Fitting a nanobody to the helices of a tetratricopeptide repeat protein

The site on this bacterial tetratricopeptide repeat protein poses a mixed chemical problem: its helices present greasy leucine, methionine and tyrosine beside charged and polar side chains. A binder must cover the former without stranding the latter away from water or a hydrogen-bond partner. All structures and outcomes here are computed, not measured.

Target: MPSSDLTARMYFDQGQTAFTRGDYSGAEEYFKKAVEKDPQYHEAHRFLAESFEKQGFAHRARNAWERLHRITRDTAEQAEIKKRIDAL

Starting nanobody: QVQLVESGGGLVQAGGSLRLSCAASGATSSLLAITWFRQAPGKEREFVAAVYWSSGSTTYLPSVKGRFTISRDNAKNTVYLQMSSLKPEDTAVYYCGGYALDLGPNLEIYIYWGQGTQVTVSS

The predicted pose of the binder on its target:
Amino acid sequence: MPSSDLTARMYFDQGQTAFTRGDYSGAEEYFKKAVEKDPQYHEAHRFLAESFEKQGFAHRARNAWERLHRITRDTAEQAEIKKRIDAL
Amino acid sequence: QVQLVESGGGLVQAGGSLRLSCAASGATSSLLAITWFRQAPGKEREFVAAVYWSSGSTTYLPSVKGRFTISRDNAKNTVYLQMSSLKPEDTAVYYCGGYALDLGPNLEIYIYWGQGTQVTVSS
Repeated sequence: MPSSDLTARMYFDQGQTAFTRGDYSGAEEYFKKAVEKDPQYHEAHRFLAESFEKQGFAHRARNAWERLHRITRDTAEQAEIKKRIDAL
Repeated sequence: QVQLVESGGGLVQAGGSLRLSCAASGATSSLLAITWFRQAPGKEREFVAAVYWSSGSTTYLPSVKGRFTISRDNAKNTVYLQMSSLKPEDTAVYYCGGYALDLGPNLEIYIYWGQGTQVTVSS
């Protein structure tokens, strides 16, 4: 779900651009800004966690997935996130 | 520094159409989005539509969705708001807002405003 916060969306878009080109450190910075602006920004939390995974930061990735898990209502998605957490 | 100039406002009868333009100049490579806001007398400024530069995606105020279309012409650094099926409640000054990224250590986003263009919809 995209954020209703305009600047959160802008940070997320920048993070996506960095992520797509393999700049996972840069993507992480932008996704952090997005979740700071909108703590309920589901998609930004997901990509932040994935950015940590791509960089090999297992502990940070786990923490980011746990934050996403706390804001997720859909039970199928909760189970998916738990599998990602358990695999780290 | 980004400068924004709106144009295309005017007087139109209900059911009519107008196309607003927002021409951006200056440091336009830093733009993240162009937005339209409107402000009617005695009311707070209200978001209308946005186009995001990186993704090309758009968002709309629910009450204008399906009637208004935001688009961009990258060659001219211009954003348009095509307004159709206009209603008296759409009467307002329409402002173009440009959101720009400062690449400094904090990655701050600044907004630049145009001067506004009046849209008046008569019944």

Numbering is sequential along each chain, not by an antibody scheme. Each variant edits the running best, initially the starting nanobody.

Problem: Predict the consequence of L101V+L107D for target engagement.

Solution: Probably much weaker engagement. In the binder's CDR3, Leu101 and Leu107 both rest against target Tyr30, and the Leu107 backbone hydrogen-bonds to target Tyr11. The variant has no reliable pose. Shortening one leucine and charging the other plausibly spoils this aromatic patch's cover.

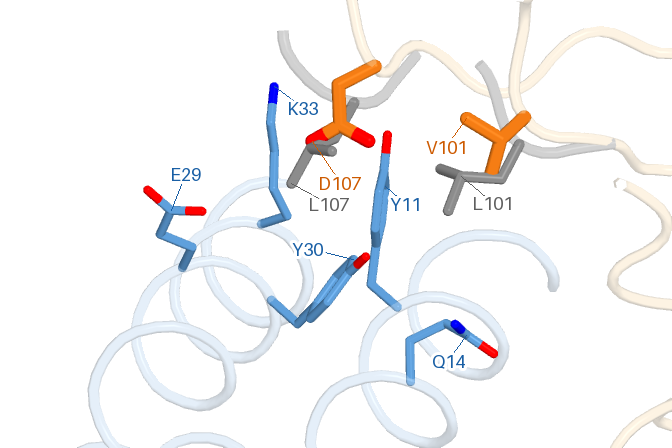
L101V+L107D, overlaid on the earlier pose near target Tyr11 and Tyr30, with old side chains gray, new ones orange and target residues blue. In every panel, a dashed line is a polar contact in that particular model; the text counts only contacts that most of the models share.

Problem: Following Y52N+S54L, how does predicted binding compare with the running best?

Solution: It is far worse. In CDR2, Tyr52 lies against target Arg9 and Met10, while Ser54 grazes target Asp13, Gln14 and Thr17. No convincing placement survives. Lost packing or new bulk beside polar residues could be responsible.

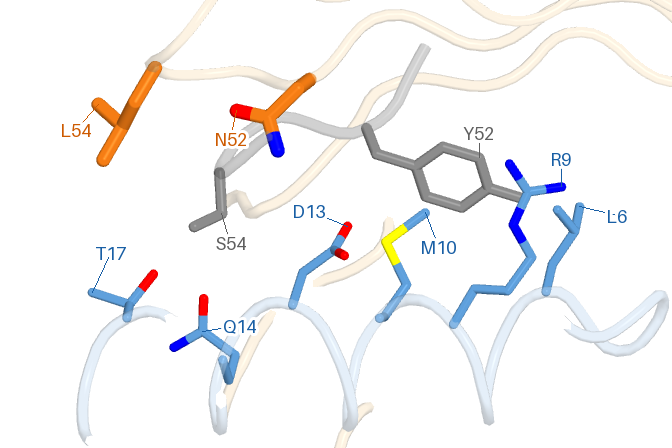
Y52N+S54L near target Arg9, Met10, Asp13 and Gln14.

Problem: A colleague expects W53L to bind more poorly than the running best. Do the predictions agree?

Solution: No, predicted binding is stronger, and this becomes the running best. Neither residue at this CDR2 position steadily touches the target, and binder Tyr99 loses contact with target Thr7, so the contacts do not explain the gain.

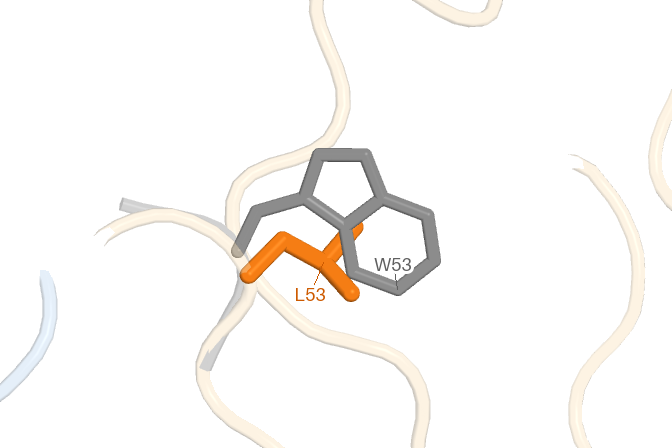
W53L, with no target residue close enough to draw.

Problem: Predict the effect of Y52L+L103R on engagement.

Solution: Probably stronger engagement, and both edits are kept. Leu52 retains the tyrosine's contacts with target Leu6 and Arg9 but leaves Met10. CDR3 position 103 only brushes the target before and after. Binder Thr59 gains a hydrogen bond to target Arg9, and Leu107 reaches target Lys33. The smaller leucine may let the binder settle differently, though neither edit is isolated.

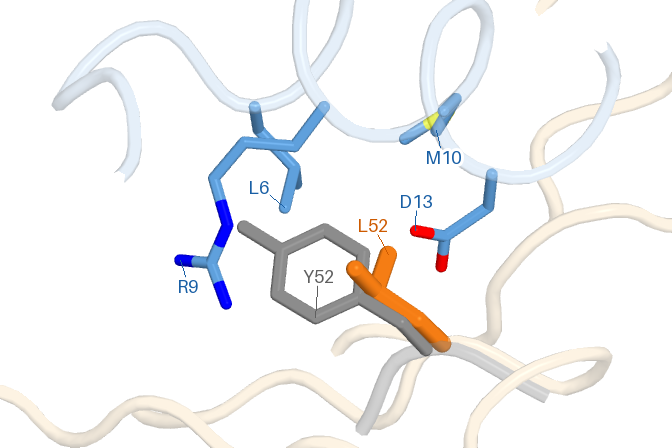
Y52L near target Leu6, Arg9, Met10 and Asp13.

Problem: After L32I, how does modelled binding compare with the running best?

Solution: It is better, and the edit is carried forward. Either CDR1 side chain sits against target Met10 and Gln14. Binder Ser54 trades a hydrogen bond to target Thr17 for one to Gln14, Leu101 also reaches Gln14, and Leu52 shifts from target Leu6 to Asp13. Branching nearer the backbone may subtly reseat the loops.

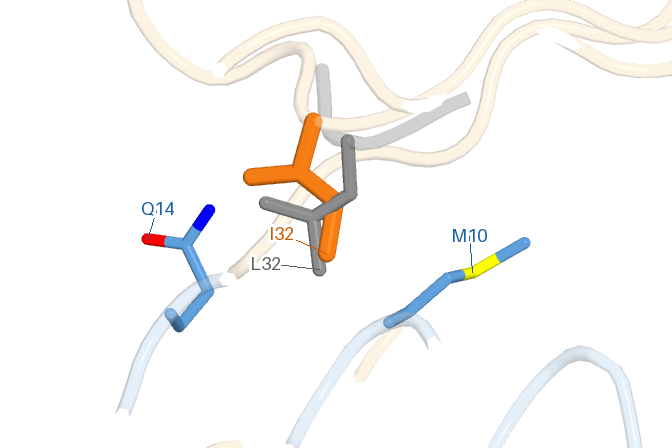
L32I beside target Met10 and Gln14.

Problem: Is L101Y+L107N, as a colleague suspects, predicted to bind more poorly than the running best?

Solution: Yes, far more poorly, with no dependable pose. Binder Leu101 covers target Gln14 and Tyr30, and Leu107 covers target Glu29, Tyr30 and Lys33. A bulky ring and a polar amide seem poor substitutes, though either could dominate the loss.

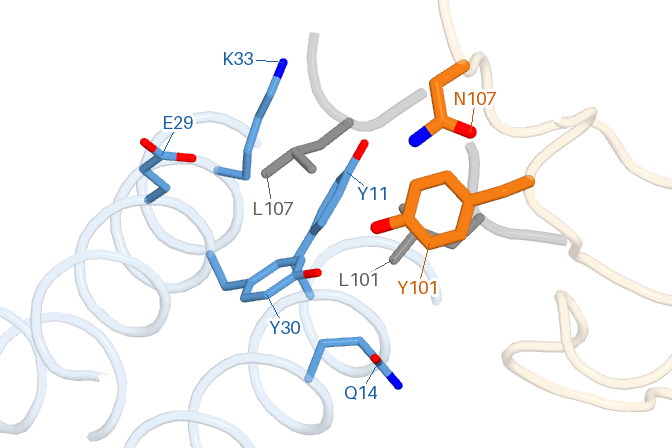
L101Y+L107N, overlaid on the earlier pose near target Gln14, Tyr30 and Lys33.

Problem: Predict what S54R does to engagement.

Solution: Probably weaker engagement. Binder Ser54 hydrogen-bonds to target Gln14 and, through its backbone, to Asp13. Arginine loses both bonds and merely skims the surface. Despite the nearby negative charge, its length apparently prevents a close approach.

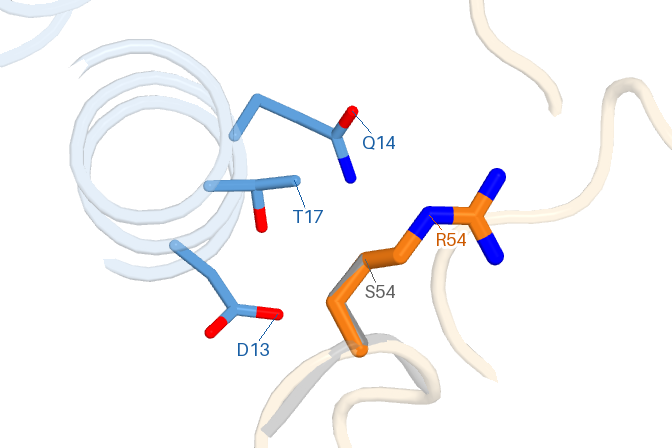
S54R near target Asp13, Gln14 and Thr17.

Problem: With S54G, how does predicted binding compare with the running best?

Solution: It is comparable, and serine stays. Glycine gives up the hydrogen bond to target Gln14 but preserves the backbone bond to Asp13. Smallness and backbone placement therefore seem more important than the hydroxyl.

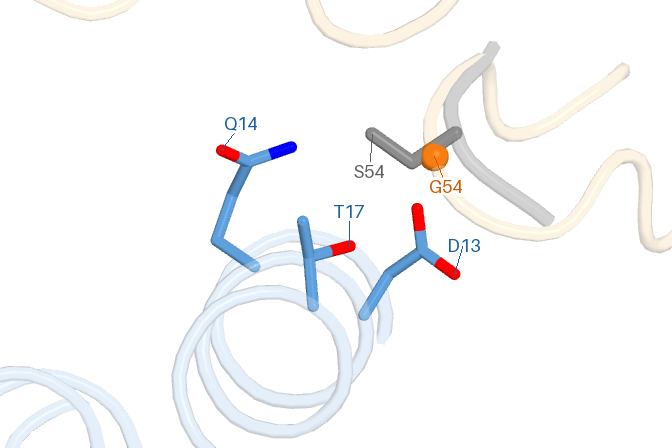
S54G near target Asp13, Gln14 and Thr17.

Problem: A colleague thinks I32L+Y99L should bind more poorly than the running best. Is that the prediction?

Solution: Yes, by a wide margin. Binder Ile32 and CDR3 Tyr99 both press on target Met10, and the variant cannot be placed confidently. The first edit undoes an earlier gain, but leucine there previously allowed a pose, so losing the ring against methionine probably contributes.

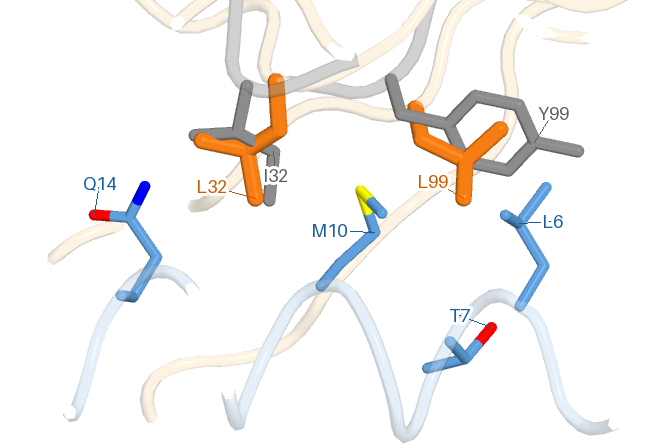
I32L+Y99L near target Met10 and Gln14.

Problem: Predict the consequence of L52D+L101H for engagement.

Solution: Probably much weaker engagement, without a trustworthy pose. Binder Leu52 lies against target Arg9 and Asp13, and Leu101 against target Gln14 and Tyr30. Aspartate might pair with Arg9 but risks repulsion from Asp13, while histidine makes the other contact more polar. Their effects cannot be separated.

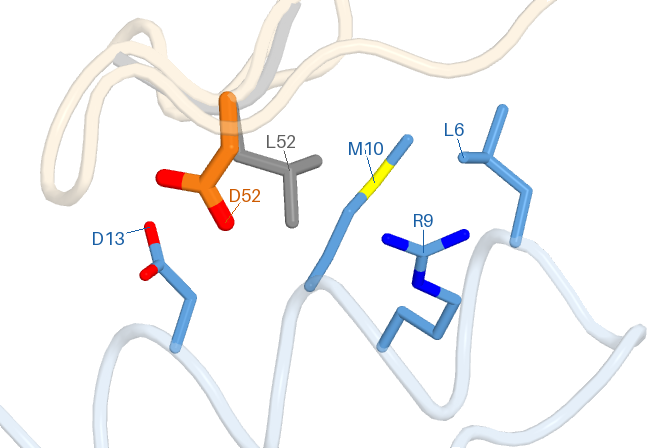
L52D, overlaid on the earlier pose near target Arg9 and Asp13.

Problem: Following L52Q, how does computed binding compare with the running best?

Solution: It is worse. Glutamine keeps contact with target Asp13 but exchanges Arg9 for Met10, which binder Ile109 no longer touches. The amide gains no hydrogen bond, suggesting that this position prefers hydrocarbon despite its charged neighbours.

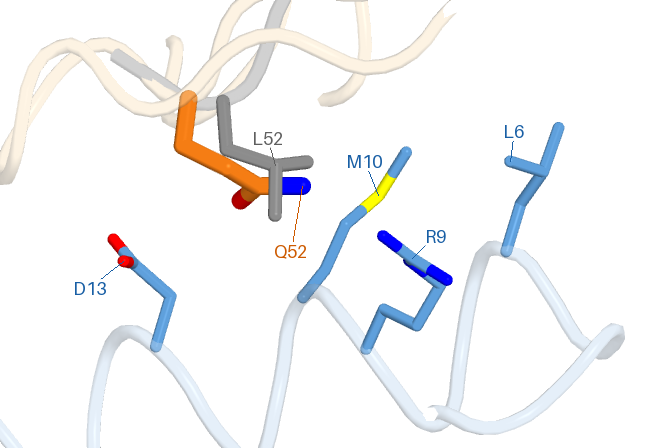
L52Q near target Arg9, Met10 and Asp13.

Problem: Would a colleague be justified in predicting poorer binding for S55Y+L101M than for the running best?

Solution: Yes, modelled binding is weaker. CDR2 Ser55 hydrogen-bonds to target Asp13 through both backbone and side chain. Tyrosine abandons these bonds for target Gln16, Thr17 and Thr20. Binder Met101 adds target Tyr11 to leucine's contacts with Gln14 and Tyr30. The wider footprint may not repay the lost serine bonds, though methionine could also cost something.

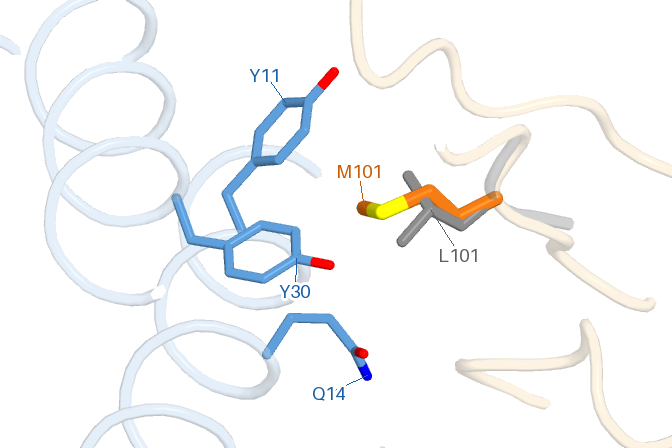
L101M near target Tyr11, Gln14 and Tyr30.

Problem: Predict how I32V+S57T affects engagement.

Solution: Probably no change, so the running best stands. Binder Val32, branched like isoleucine, still meets target Met10 and Gln14. CDR2 Thr57 loses serine's hydrogen bond to target Arg9. That bond appears dispensable, unless the edits offset each other.

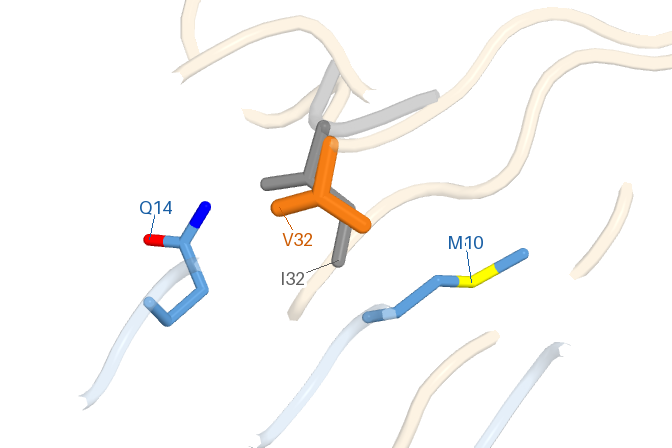
I32V beside target Met10 and Gln14.

Problem: After L52Y+L107V, how does predicted binding compare with the running best?

Solution: It is far worse. Binder Tyr52 touches target Met10 and Asp13, leaving Arg9. Val107 still meets target Glu29 and Tyr30, but its backbone bond goes to Lys33 instead of Tyr11. Binder Leu101 also loses target Gln14. Tyr52 was accommodated in earlier designs, so the shorter valine may share responsibility.

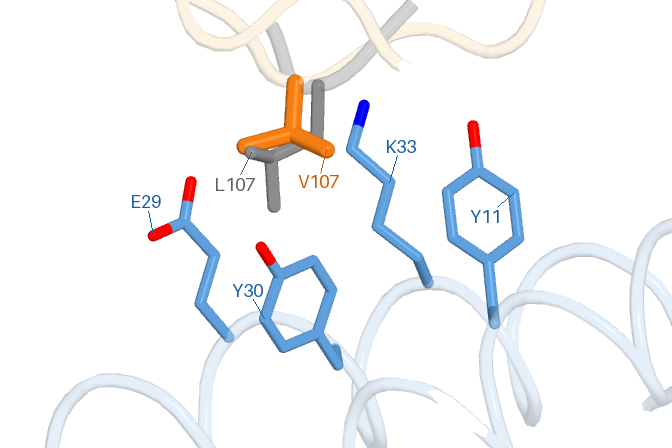
L107V near target Tyr11, Glu29, Tyr30 and Lys33.

Problem: A colleague predicts that T59I+Y110K binds more poorly than the running best. Do the models agree?

Solution: No, predicted binding is stronger, and this becomes the running best. CDR2 Ile59 replaces a hydrogen bond to target Arg9 with packing, plausibly along arginine's hydrocarbon stem. Framework Phe37 takes over from binder Ala50 against target Leu6, and Ile32 leaves target Met10. CDR3 position 110 has no lasting contact either way, but an indirect contribution remains possible.

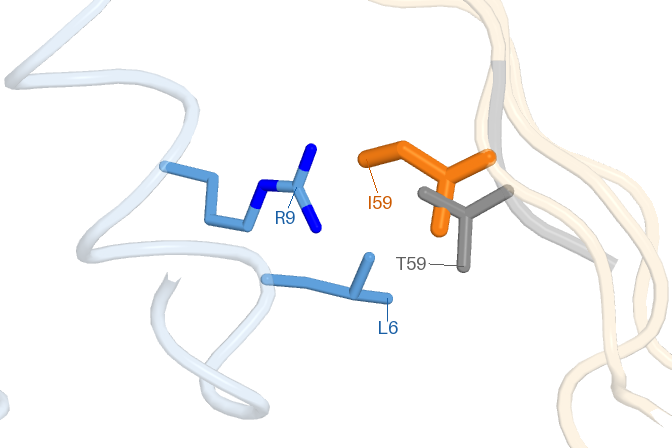
T59I near target Leu6 and Arg9.

Problem: Predict the consequence of I32L+I109K for engagement.

Solution: Probably much weaker engagement, with no credible pose. Binder Ile32 touches target Gln14, while CDR3 Ile109 nestles against target Met10 and Tyr11. Burying lysine's charge there is likely costly, on top of reversing the gain at position 32.

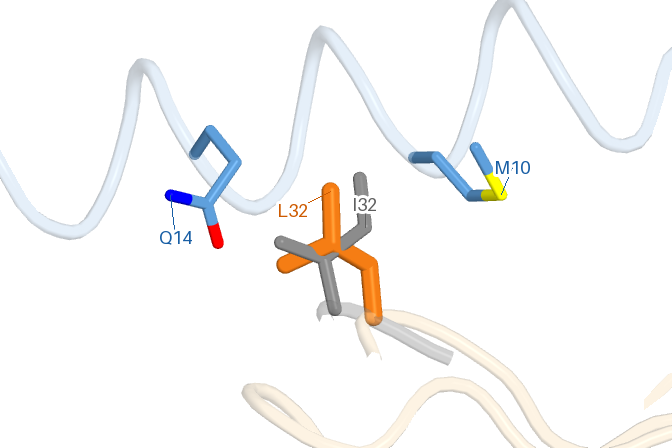
I32L near target Met10 and Gln14.

Problem: Following A33Y, how does modelled binding compare with the running best?

Solution: It is far worse. CDR1 Tyr33 keeps alanine's contact with target Met10 and adds a hydrogen bond to Asp13. However, binder Ser54 and Ser55 lose their bonds to target Gln14 and Asp13, and Phe37 leaves target Leu6. The ring probably wedges the surfaces apart.

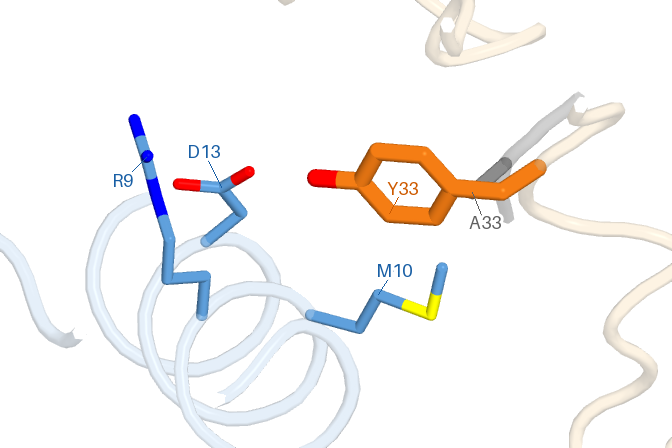
A33Y near target Arg9, Met10 and Asp13.

The best design overall carries L32I+Y52L+W53L+T59I+L103R+Y110K. It has a confidently modelled interface and is predicted to bind far better than the start.

Final nanobody: QVQLVESGGGLVQAGGSLRLSCAASGATSSLIAITWFRQAPGKEREFVAAVLLSSGSTIYLPSVKGRFTISRDNAKNTVYLQMSSLKPEDTAVYYCGGYALDRGPNLEIKIYWGQGTQVTVSS

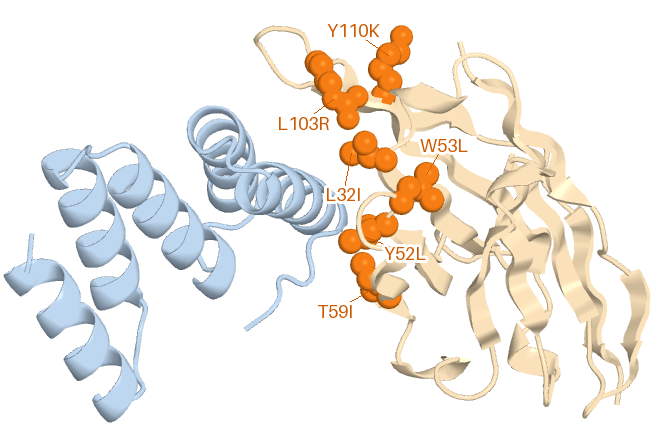
The final complex, with the target pale blue, the binder pale orange and side chains that differ from the start as orange spheres.

The predictions favor close, mostly nonpolar packing against this target. Target Met10 is covered by binder Tyr99, Ile109 and a small Ala33, target Tyr30 by binder Leu101 and Leu107, and target Leu6 by framework Phe37 and Phe47. Near the polar residues, they favor isoleucine or perhaps valine at binder position 32, leucine at 52 and, tentatively, isoleucine at 59.

Hydrogen bonds complete the modelled fit: small Ser54 and Ser55 meet target Gln14 and Asp13, binder Arg103 reaches Gln14, and the CDR3 backbone holds target Tyr11 and Lys33. The predictions discourage bulk at binder positions 33 and 54 and a polar amide at 52. Less certainly, because those edits came in pairs, they discourage bulk at 55, losing the ring at 99, replacing the leucines at 101 and 107, and charge at 109.